Swaps in an antibody Fv against 7,8-dihydroneopterin aldolase

The target, 7,8-dihydroneopterin aldolase from Bacteroidota: MENRITINDIRSYAFHGCMAEEEKTGAFFRTDVEMETDFRQAAENDDISGTVNYAAVYGIVQAEMKIRSRLIENVAYRIFVSIKKTFPQIKHLRIRVAKLNPPMDGNVGSAAVEIND

The starting Fv, with its heavy (HC) and light (LC) chains each numbered sequentially: VH: QVQLQQPGAELVQPGTSVRLSCKASGYTITEYEMHWVKQRPGQGLEWIGEIYPLYDYTNYNEKFKTKATLTVDKSSSTAYMQLSSLTSEDSAVYYCTRFIFEQLSFDYWGQGTLVTVSA VL: DIQMTQSPASLSASVGETVTITCRASGNIRGRVAWYQQKQGKSPQLLVYNTNKLADGVPSRFSGSESGTQYSLKINSLQPEDFGSYYCQHFSGGELTFGSGTKLELK

Here is the predicted structure of the unmutated complex.
């Protein structure tokens, strides 16, 4: 049985990127988190201790996004490690971080990194 | 139409706590961050902190971490800020305001609650 | 920690004049800036967001701009309703800071 918790569309404004102008000019980012965990006991007993606190996951993502990285891969990796460390009960974790082209006058889509275990 | 309704004034005694309300109407309170701002008489605006009701996430200005506690009652669409251990330094107008992430700004403000801490 | 230095602290001007209010962010980070107008005894109202975009219903005589870490609000041809206080607000990676304010008074 596959038991998943998903937290989608976590929005951040941050300064990740290799280019000098990216270090100075921020961009909009989207992070999506998917966690496989066995929360059957928590669901049956209405017990928060047996599941993952999604408010805590949201806070981890925002905290790591505040630390500038040259590579989107690096921030995605830091988020991945921090969540796995905080919630060792997670069997499988998927992290997707997308850099959006946020300037109102730009027409470029997004670049994304995904980390799975 | 979006409205953020705050009571006009609160008169309180030093050393007590007060809970300020901000009732949201015209939008779904869980879709936007709610922020709180302090303004002492004749002075500028000071950011207190934020709550994102969708995730029960709060984040505070370090200056206010032990002073303010932000909550939301989703069923009544009402945000609250509790101020503890009141002193004369807490006498101010307190605003709730809605944050628009795509605009990185506050598009709607409550009318403000004047808190007066008097002996 | 980003500090916003807003200048001037006060400004006297006549109806019909053009004025400029500035904010400078400390450090080397160019976040996004919003500008607010606050009339005596009222709550702030959004004028400009994302540094140079006018909020709905704001007259085109208002404009926002940036140069490096300096941000400006320009008000062309002042009207009687434009007198009051103005605040910049800087947002940078989850940190939000208001400028100290500018009081715009009728000369």
């Amino acid at each position: 049985m596959e038991n998943r918790i998903t937290i989608n569309d976590i929005r951040s404004y941050a300064f990740h990127g290799c280019m000098a102008e990216e270090e100075k000019t921020g961009a909009f980012f989207r992070t999506d988190v998917e966690m496989e965990t066995d929360f059957r006991q928590a669901a049956e007993n209405d017990d928060i201790s047996g599941t993952v606190n999604y408010a805590a996951v949201y806070g981890i993502v925002q905290a790591e996004m505040k630390i500038r990285s040259r590579l989107i891969e690096n921030v995605a990796y830091r988020i991945f490690v921090s969540i796995k460390k905080t919630f060792p009960q997670i069997k499988h974790l998927r992290i997707r971080v997308a850099k959006l082209n946020p300037p109102m006058d730009g027409n470029v889509g997004s670049a994304a990194v995904e980390i799975n275990d | 139409q979006v409205q953020l309704q705050q009571p006009g004034a609160e008169l309180v005694q030093p050393g007590t706590s007060v809970r300020l309300s901000c009732k949201a109407s015209g939008y779904t309170i869980t879709e936007y961050e709610m922020h709180w701002v302090k303004q002492r008489p004749g002075q500028g605006l000071e950011w207190i902190g934020e709550i994102y009701p969708l995730y029960d996430y709060t984040n505070y200005n370090e200056k206010f971490k032990t002073k303010a506690t932000l909550t939301v009652d989703k069923s009544s669409s009402t945000a609250y800020m509790q101020l503890s251990s009141l002193t004369s330094e807490d006498s101010a107008v307190y605003y709730c305001t809605r944050f628009i992430f795509e605009q990185l700004s506050f598009d709607y403000w409550g009318q403000g609650t004047l808190v007066t801490v008097s002996a | 920690d980003i500090q916003m230095t807003q200048s001037p602290a006060s400004l006297s001007a006549s109806v019909g004049e053009t004025v400029t209010i500035t904010c400078r962010a400390s450090g080397n980070i160019r976040g996004r800036v919003a500008w607010y107008q606050q009339k005596q005894g009222k709550s702030p109202q959004l004028l400009v967001y994302n540094t140079n975009k006018l909020a709905d219903g704001v007259p085109s005589r208002f404009s926002g701009s940036e140069s490096g870490t300096q941000y400006s609000l320009k008000i062309n041809s002042l009207q009687p309703e434009d007198f009051g206080s103005y605040y910049c607000q800087h947002f940078s990676g989850g940190e939000l800071t208001f400028g100290s304010g500018t009081k715009l008074e009728l000369k």

All structures and changes in binding described here were predicted by computation, not measured.

1. With the starting Fv as the baseline, the first mutant had asparagine in place of LC Gly31 and tyrosine in place of LC Arg32. The glycine had grazed target Tyr13 and Phe15, while the arginine lay against Tyr13 and hydrogen-bonded to it. For this binder, the pair was predicted to hinder binding. The Fv shifted, leaving Tyr32 against target Phe28 and Asn31 without a lasting partner, and HC Tyr55 lost its hold on target Ile7 and Asn8. New contacts elsewhere apparently did not compensate, though neither swap could be blamed alone.

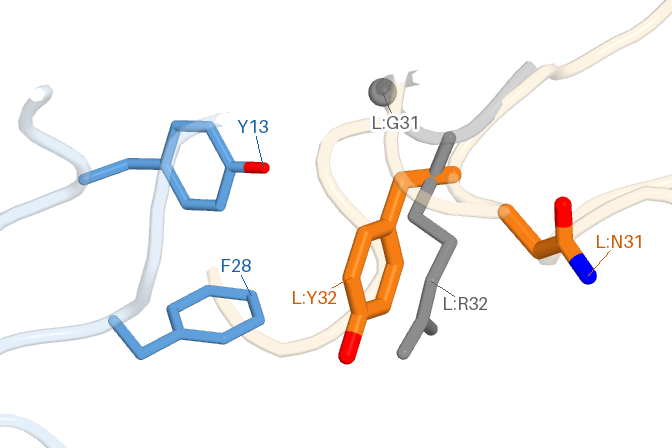
Tyrosine in place of LC Arg32 and asparagine in place of LC Gly31 near target Tyr13 and Phe28, with the old binder laid onto the new pose, old side chains gray, new ones orange and target residues blue. Each close-up shows one of several predicted models, with close polar atoms joined by dashes; the description keeps to bonds found in a majority of the models.

2. Next came glutamate in place of HC Tyr52, whose ring rested on target Tyr58 in a helix. Predicted affinity was severely compromised, and no reliable bound structure emerged. A charged carboxylate was probably a poor substitute for a broad ring against another aromatic.

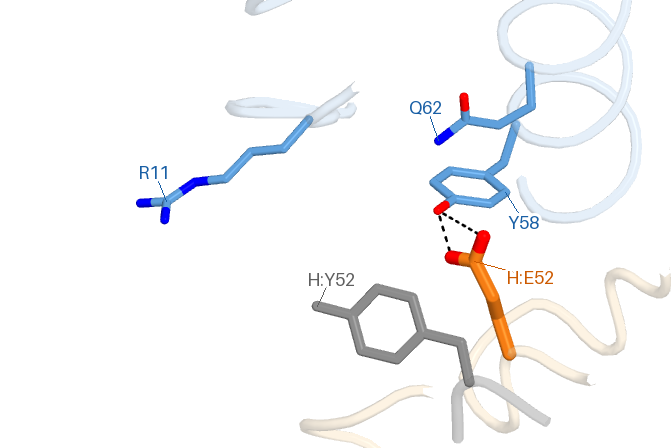
Glutamate in place of HC Tyr52, with target Arg11, Tyr58 and Gln62.

3. This mutant combined glutamine in place of HC Tyr55 with alanine in place of LC Arg32. The tyrosine had touched target Ile7 and Tyr58 and hydrogen-bonded to the Asn8 backbone, and the arginine had held target Tyr13. With both installed, the Fv was expected to be a far inferior binder. It could not be placed on the target with confidence, and either loss might have been responsible.

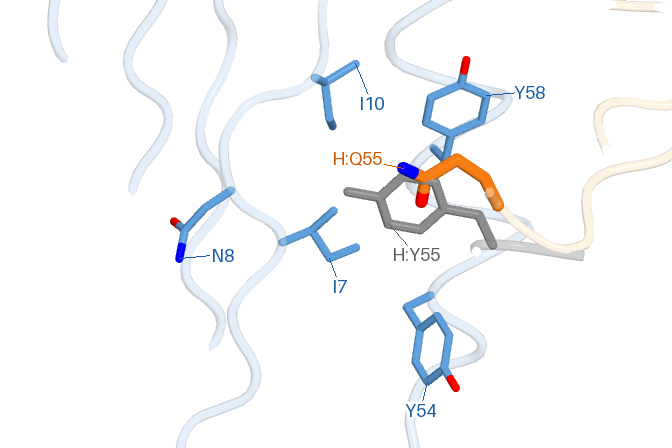
Glutamine in place of HC Tyr55, with target Ile7, Asn8 and Tyr58.

4. In CDR-H3, leucine went in place of HC Phe101, which lay across target Arg11, Ser12 and Phe28 on the strands. The swap was predicted to hinder binding badly, and the complex became uncertain. Leucine is also hydrophobic, so the site seemed to need the size or flat face of the ring.

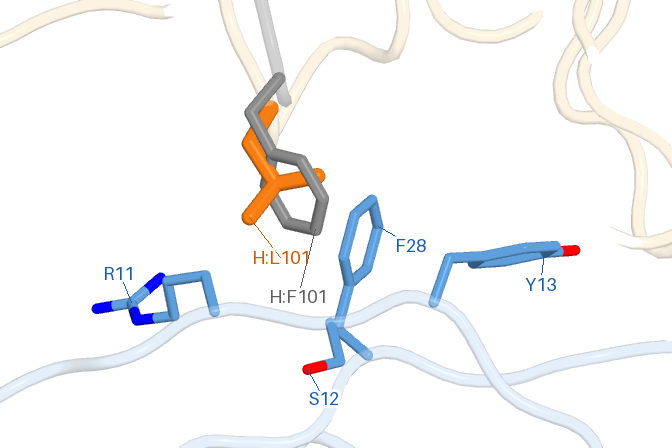
Leucine in place of HC Phe101, with target Arg11, Ser12, Tyr13 and Phe28.

5. Glycine in place of LC Arg32 removed the side chain that leaned on and hydrogen-bonded to target Tyr13. Computed affinity was heavily compromised, with no dependable binding mode. As the only swap, it suggested that the arginine was an anchor, although glycine could also have loosened the loop.

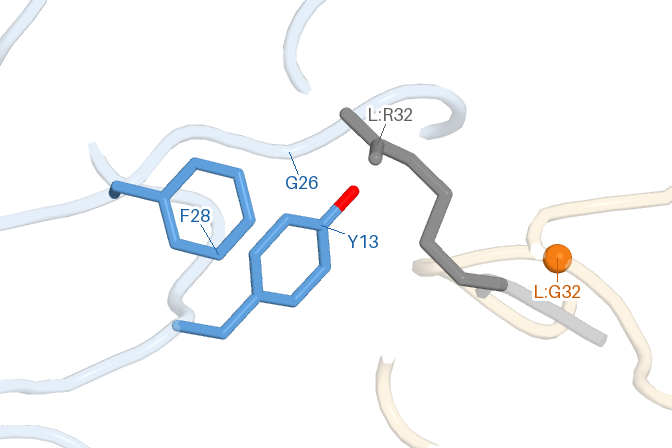
Glycine in place of LC Arg32, with target Tyr13, Gly26 and Phe28.

6. Also in CDR-L1, arginine went in place of LC Ile29, which touched Phe15 in a target loop. With arginine installed, the Fv was modelled as a superior binder and became the baseline. Arg29 simply met the same Phe15, so the contacts did not explain the gain.

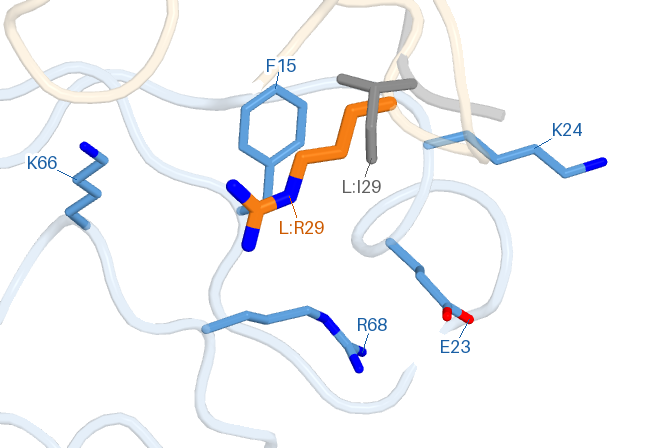
Arginine in place of LC Ile29, with target Phe15, Glu23 and Lys24.

7. Glycine in place of the new LC Arg29 then took away that side chain on target Phe15. This was predicted to help binding, and the mutant became the baseline. Gly29 only brushed target Lys24, but LC Arg30 took over Phe15 and reached target Glu23, hydrogen-bonding to its backbone. The backbone hydrogen bond to Lys24 passed from Arg30 to LC Gly31. Since both arginine and glycine beat the stiff, branched isoleucine, position 29 may have mattered mainly for letting the loop settle.

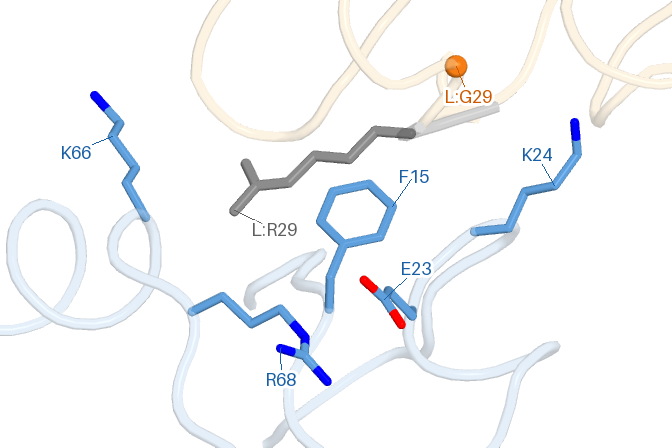
Glycine in place of LC Arg29, with target Phe15, Glu23 and Lys24.

8. Asparagine in place of LC Gly31 was now tried alone, at the residue bonded backbone to backbone with target Lys24. Predicted affinity was greatly compromised. Asn31 lost that bond and sat against target Phe15, while LC Arg30 lost Phe15 and its bond to the Glu23 backbone. HC Leu104 also left target Phe28. The added side chain probably crowded a loop that fitted closely with glycine.

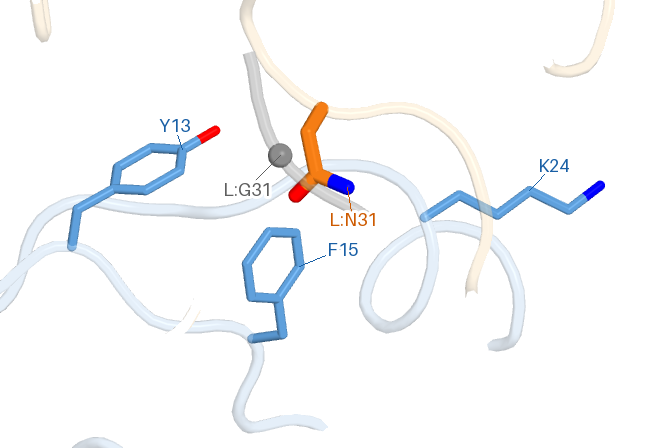
Asparagine in place of LC Gly31, with target Tyr13, Phe15 and Lys24.

9. Tyrosine in place of LC Arg32 was also tested singly. By now the arginine lay along target Tyr13, Thr25 and Phe28 and hydrogen-bonded to the backbones of Thr25 and Gly26. With tyrosine installed, the Fv was expected to be a much inferior binder, and no trustworthy complex formed. A rigid ring presumably could not match arginine's reach and its several hydrogen-bond donors.

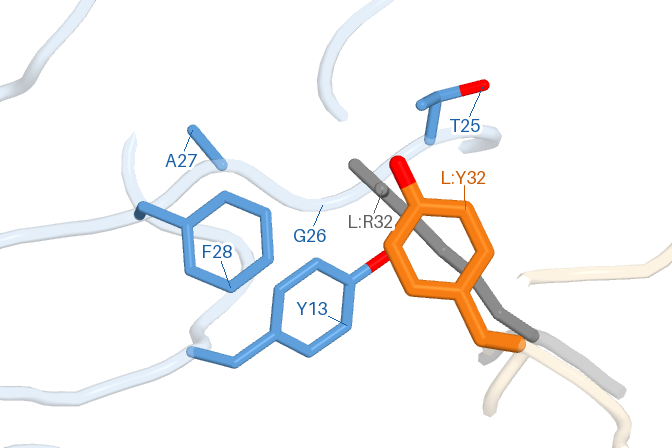
Tyrosine in place of LC Arg32, with target Tyr13, Thr25, Gly26 and Phe28.

10. Isoleucine went in place of HC Leu104, the CDR-H3 residue nestled against target Tyr13 and Phe28. For this binder, the swap was predicted to hinder binding sharply. Ile104 still touched both rings, and LC Arg32 even regained a hydrogen bond to Tyr13, so the contacts gave no explanation. Branching nearer the backbone may have strained the fit.

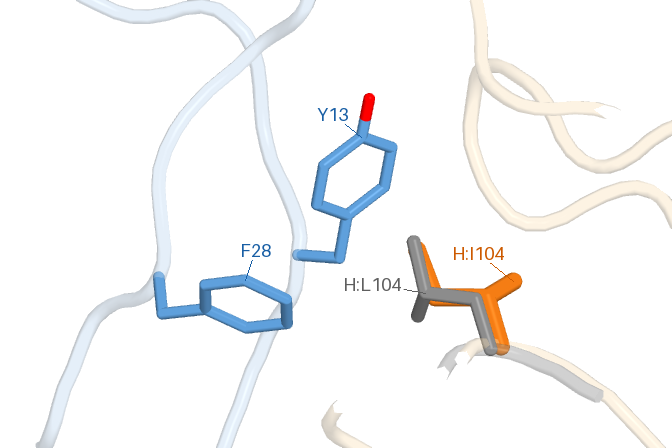
Isoleucine in place of HC Leu104, with target Tyr13 and Phe28.

11. This mutant had proline in place of HC Glu33, which skimmed target Tyr58, and valine in place of LC Arg30. The arginine had covered target Phe15 and held Glu23 by a salt bridge and a backbone hydrogen bond, though it sat near the like-charged target Arg68. Modelled affinity was strongly compromised. Pro33 kept no stable contact, Val30 only grazed target Phe15 and Lys24, and LC Arg32 let go of target Thr25 and Gly26. Valine may have been too short to brace CDR-L1, but proline could also have done harm.

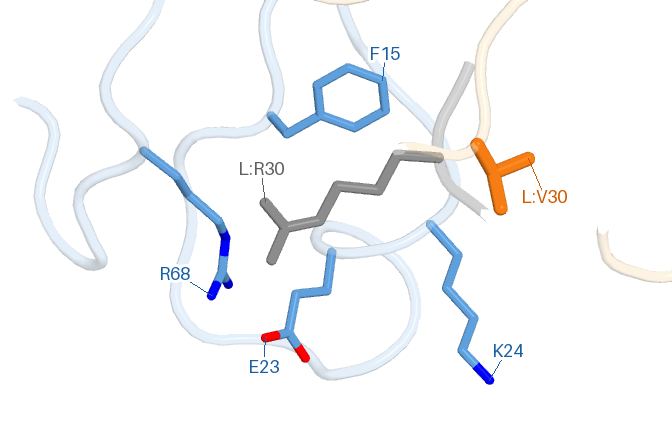
Valine in place of LC Arg30, with target Phe15, Glu23, Lys24 and Arg68.

12. Lysine in place of LC Arg30 was paired with tyrosine in place of LC Arg32, changing the residues that gripped target Phe15 and Glu23, and Tyr13, Thr25, Gly26 and Phe28, respectively. The result was predicted to be a far inferior binder, with no convincing placement. Tyrosine alone had done as much in mutant 9, so this said little about lysine.

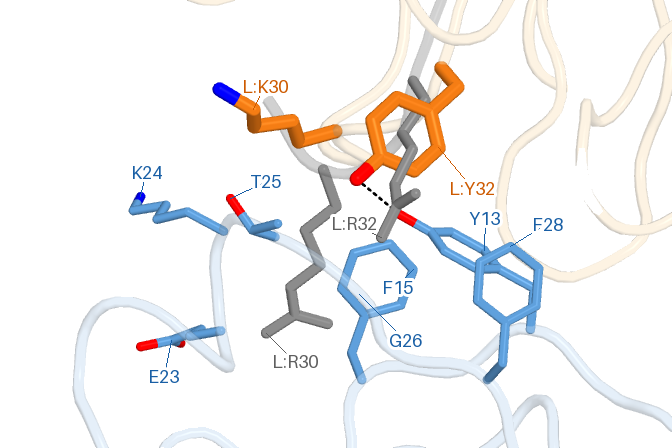
Lysine in place of LC Arg30 and tyrosine in place of LC Arg32, with target Tyr13, Phe15, Glu23 and Phe28.

13. In CDR-L3, aspartate went in place of both LC Ser92, which touched target Phe15, and LC Gly94, which just reached target Lys66. Together they were predicted to help binding, and both entered the baseline. Asp94 lay against Lys66 and formed a salt bridge with it, Asp92 only brushed target Tyr13 and Phe15, and LC Arg32 gained a hydrogen bond to Tyr13. Engaging Lys66 was a plausible reason, but neither swap was tested alone.

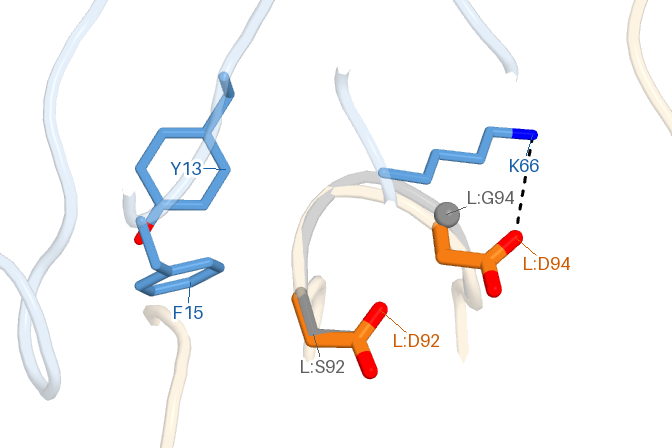
Aspartates in place of LC Ser92 and Gly94, with target Tyr13, Phe15 and Lys66.

14. Glutamine in place of HC Leu54, which had no regular target partner, came with lysine in place of LC Arg30, which held target Phe15 and Glu23. Predicted affinity was essentially unaltered, and the baseline stayed. Gln54 made no lasting contact either. Lys30 kept Phe15 and traded Glu23 for target Lys24, while HC Tyr57 picked up target Gln62. A long, basic side chain over Phe15 seemed sufficient, at least in this pairing.

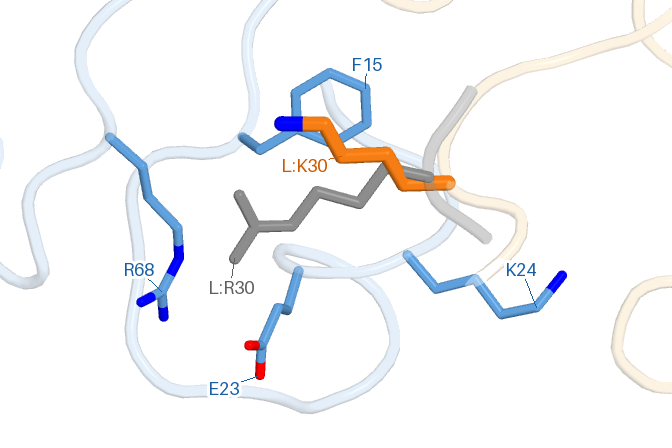
Lysine in place of LC Arg30, with target Phe15, Glu23, Lys24 and Arg68.

15. Aspartate went in place of HC Tyr55, whose ring spanned target Ile7 and Tyr58. With aspartate installed, the Fv was expected to be an inferior binder. Asp55 touched target Ala55 instead, and LC Arg32 lost some of its contact with target Thr25. A short, charged side chain probably could not cover this largely nonpolar patch.

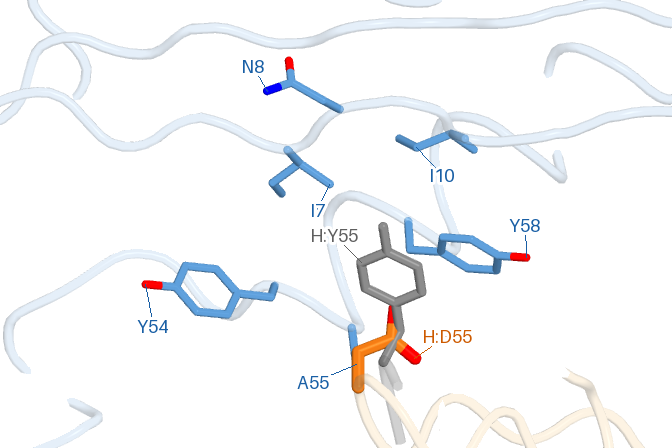
Aspartate in place of HC Tyr55, with target Ile7, Ala55 and Tyr58.

16. Leucine went in place of LC Gly93, which lightly touched target Tyr13 and Lys66. The swap was predicted to hinder binding. Leu93 reached target Ala14, Phe15 and Lys66, and the LC made new contacts with target Lys24, but LC Arg30 lost its bond to the target Glu23 backbone. The bulk may have nudged CDR-L1 aside, costing more than the added contacts returned.

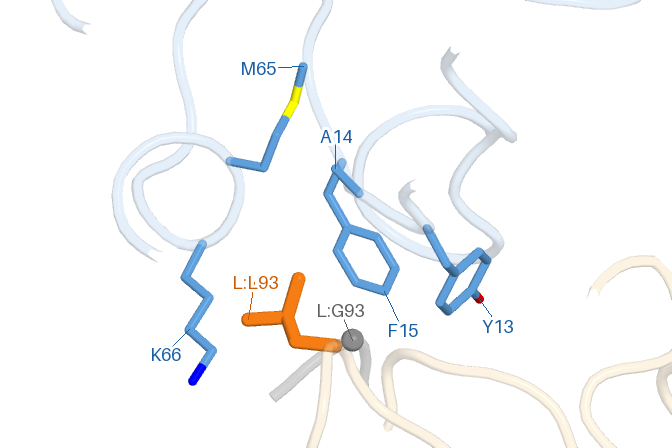
Leucine in place of LC Gly93, with target Ala14, Phe15 and Lys66.

17. Asparagine in place of LC Asp94 removed the charge from the residue salt-bridged to target Lys66. Computed affinity was about unaltered, and the baseline kept aspartate. Asn94 still lay against the lysine and hydrogen-bonded to it, suggesting that a polar partner was enough without a negative charge.

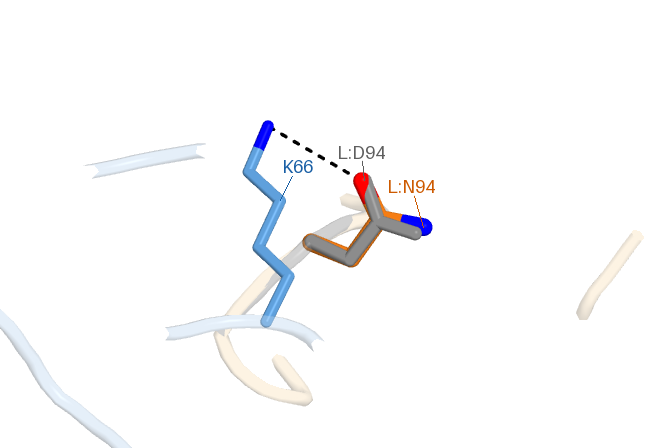
Asparagine in place of LC Asp94, with target Lys66.

The best design was mutant 13, carrying glycine in place of LC Ile29 and aspartates in place of LC Ser92 and Gly94. It had a confidently modelled interface and was predicted to bind far better than the starting Fv.

Its sequence: VH: QVQLQQPGAELVQPGTSVRLSCKASGYTITEYEMHWVKQRPGQGLEWIGEIYPLYDYTNYNEKFKTKATLTVDKSSSTAYMQLSSLTSEDSAVYYCTRFIFEQLSFDYWGQGTLVTVSA VL: DIQMTQSPASLSASVGETVTITCRASGNGRGRVAWYQQKQGKSPQLLVYNTNKLADGVPSRFSGSESGTQYSLKINSLQPEDFGSYYCQHFDGDELTFGSGTKLELK

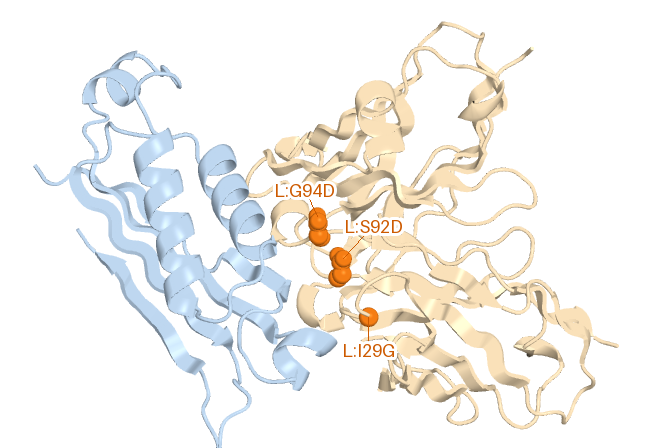
The whole final complex, with the target pale blue, the binder pale orange and side chains that differ from the start as orange spheres.

For this target, the predictions favored close packing against its aromatic residues. On the HC, that meant tyrosines at 52 and 55 against target Tyr58, and Phe101 and Leu104 against target Tyr13 and Phe28. HC Tyr57 on Tyr58, HC Glu102 paired with target Arg11, and LC Phe91 on Tyr13 also contributed contacts but were never varied.

On the LC, they favored arginine at 32 to reach target Tyr13 and the Thr25 and Gly26 backbones, and a long, basic residue at 30 over target Phe15. Glycine was preferred at 29, 31 and 93, and aspartate or asparagine suited 94 beside target Lys66, with the role of Asp92 unresolved. The swaps to avoid, as predicted, were acids in place of HC Tyr52 or Tyr55, even conservative replacements of HC Phe101 or Leu104, loss of LC Arg32, and added bulk at LC 31 or 93.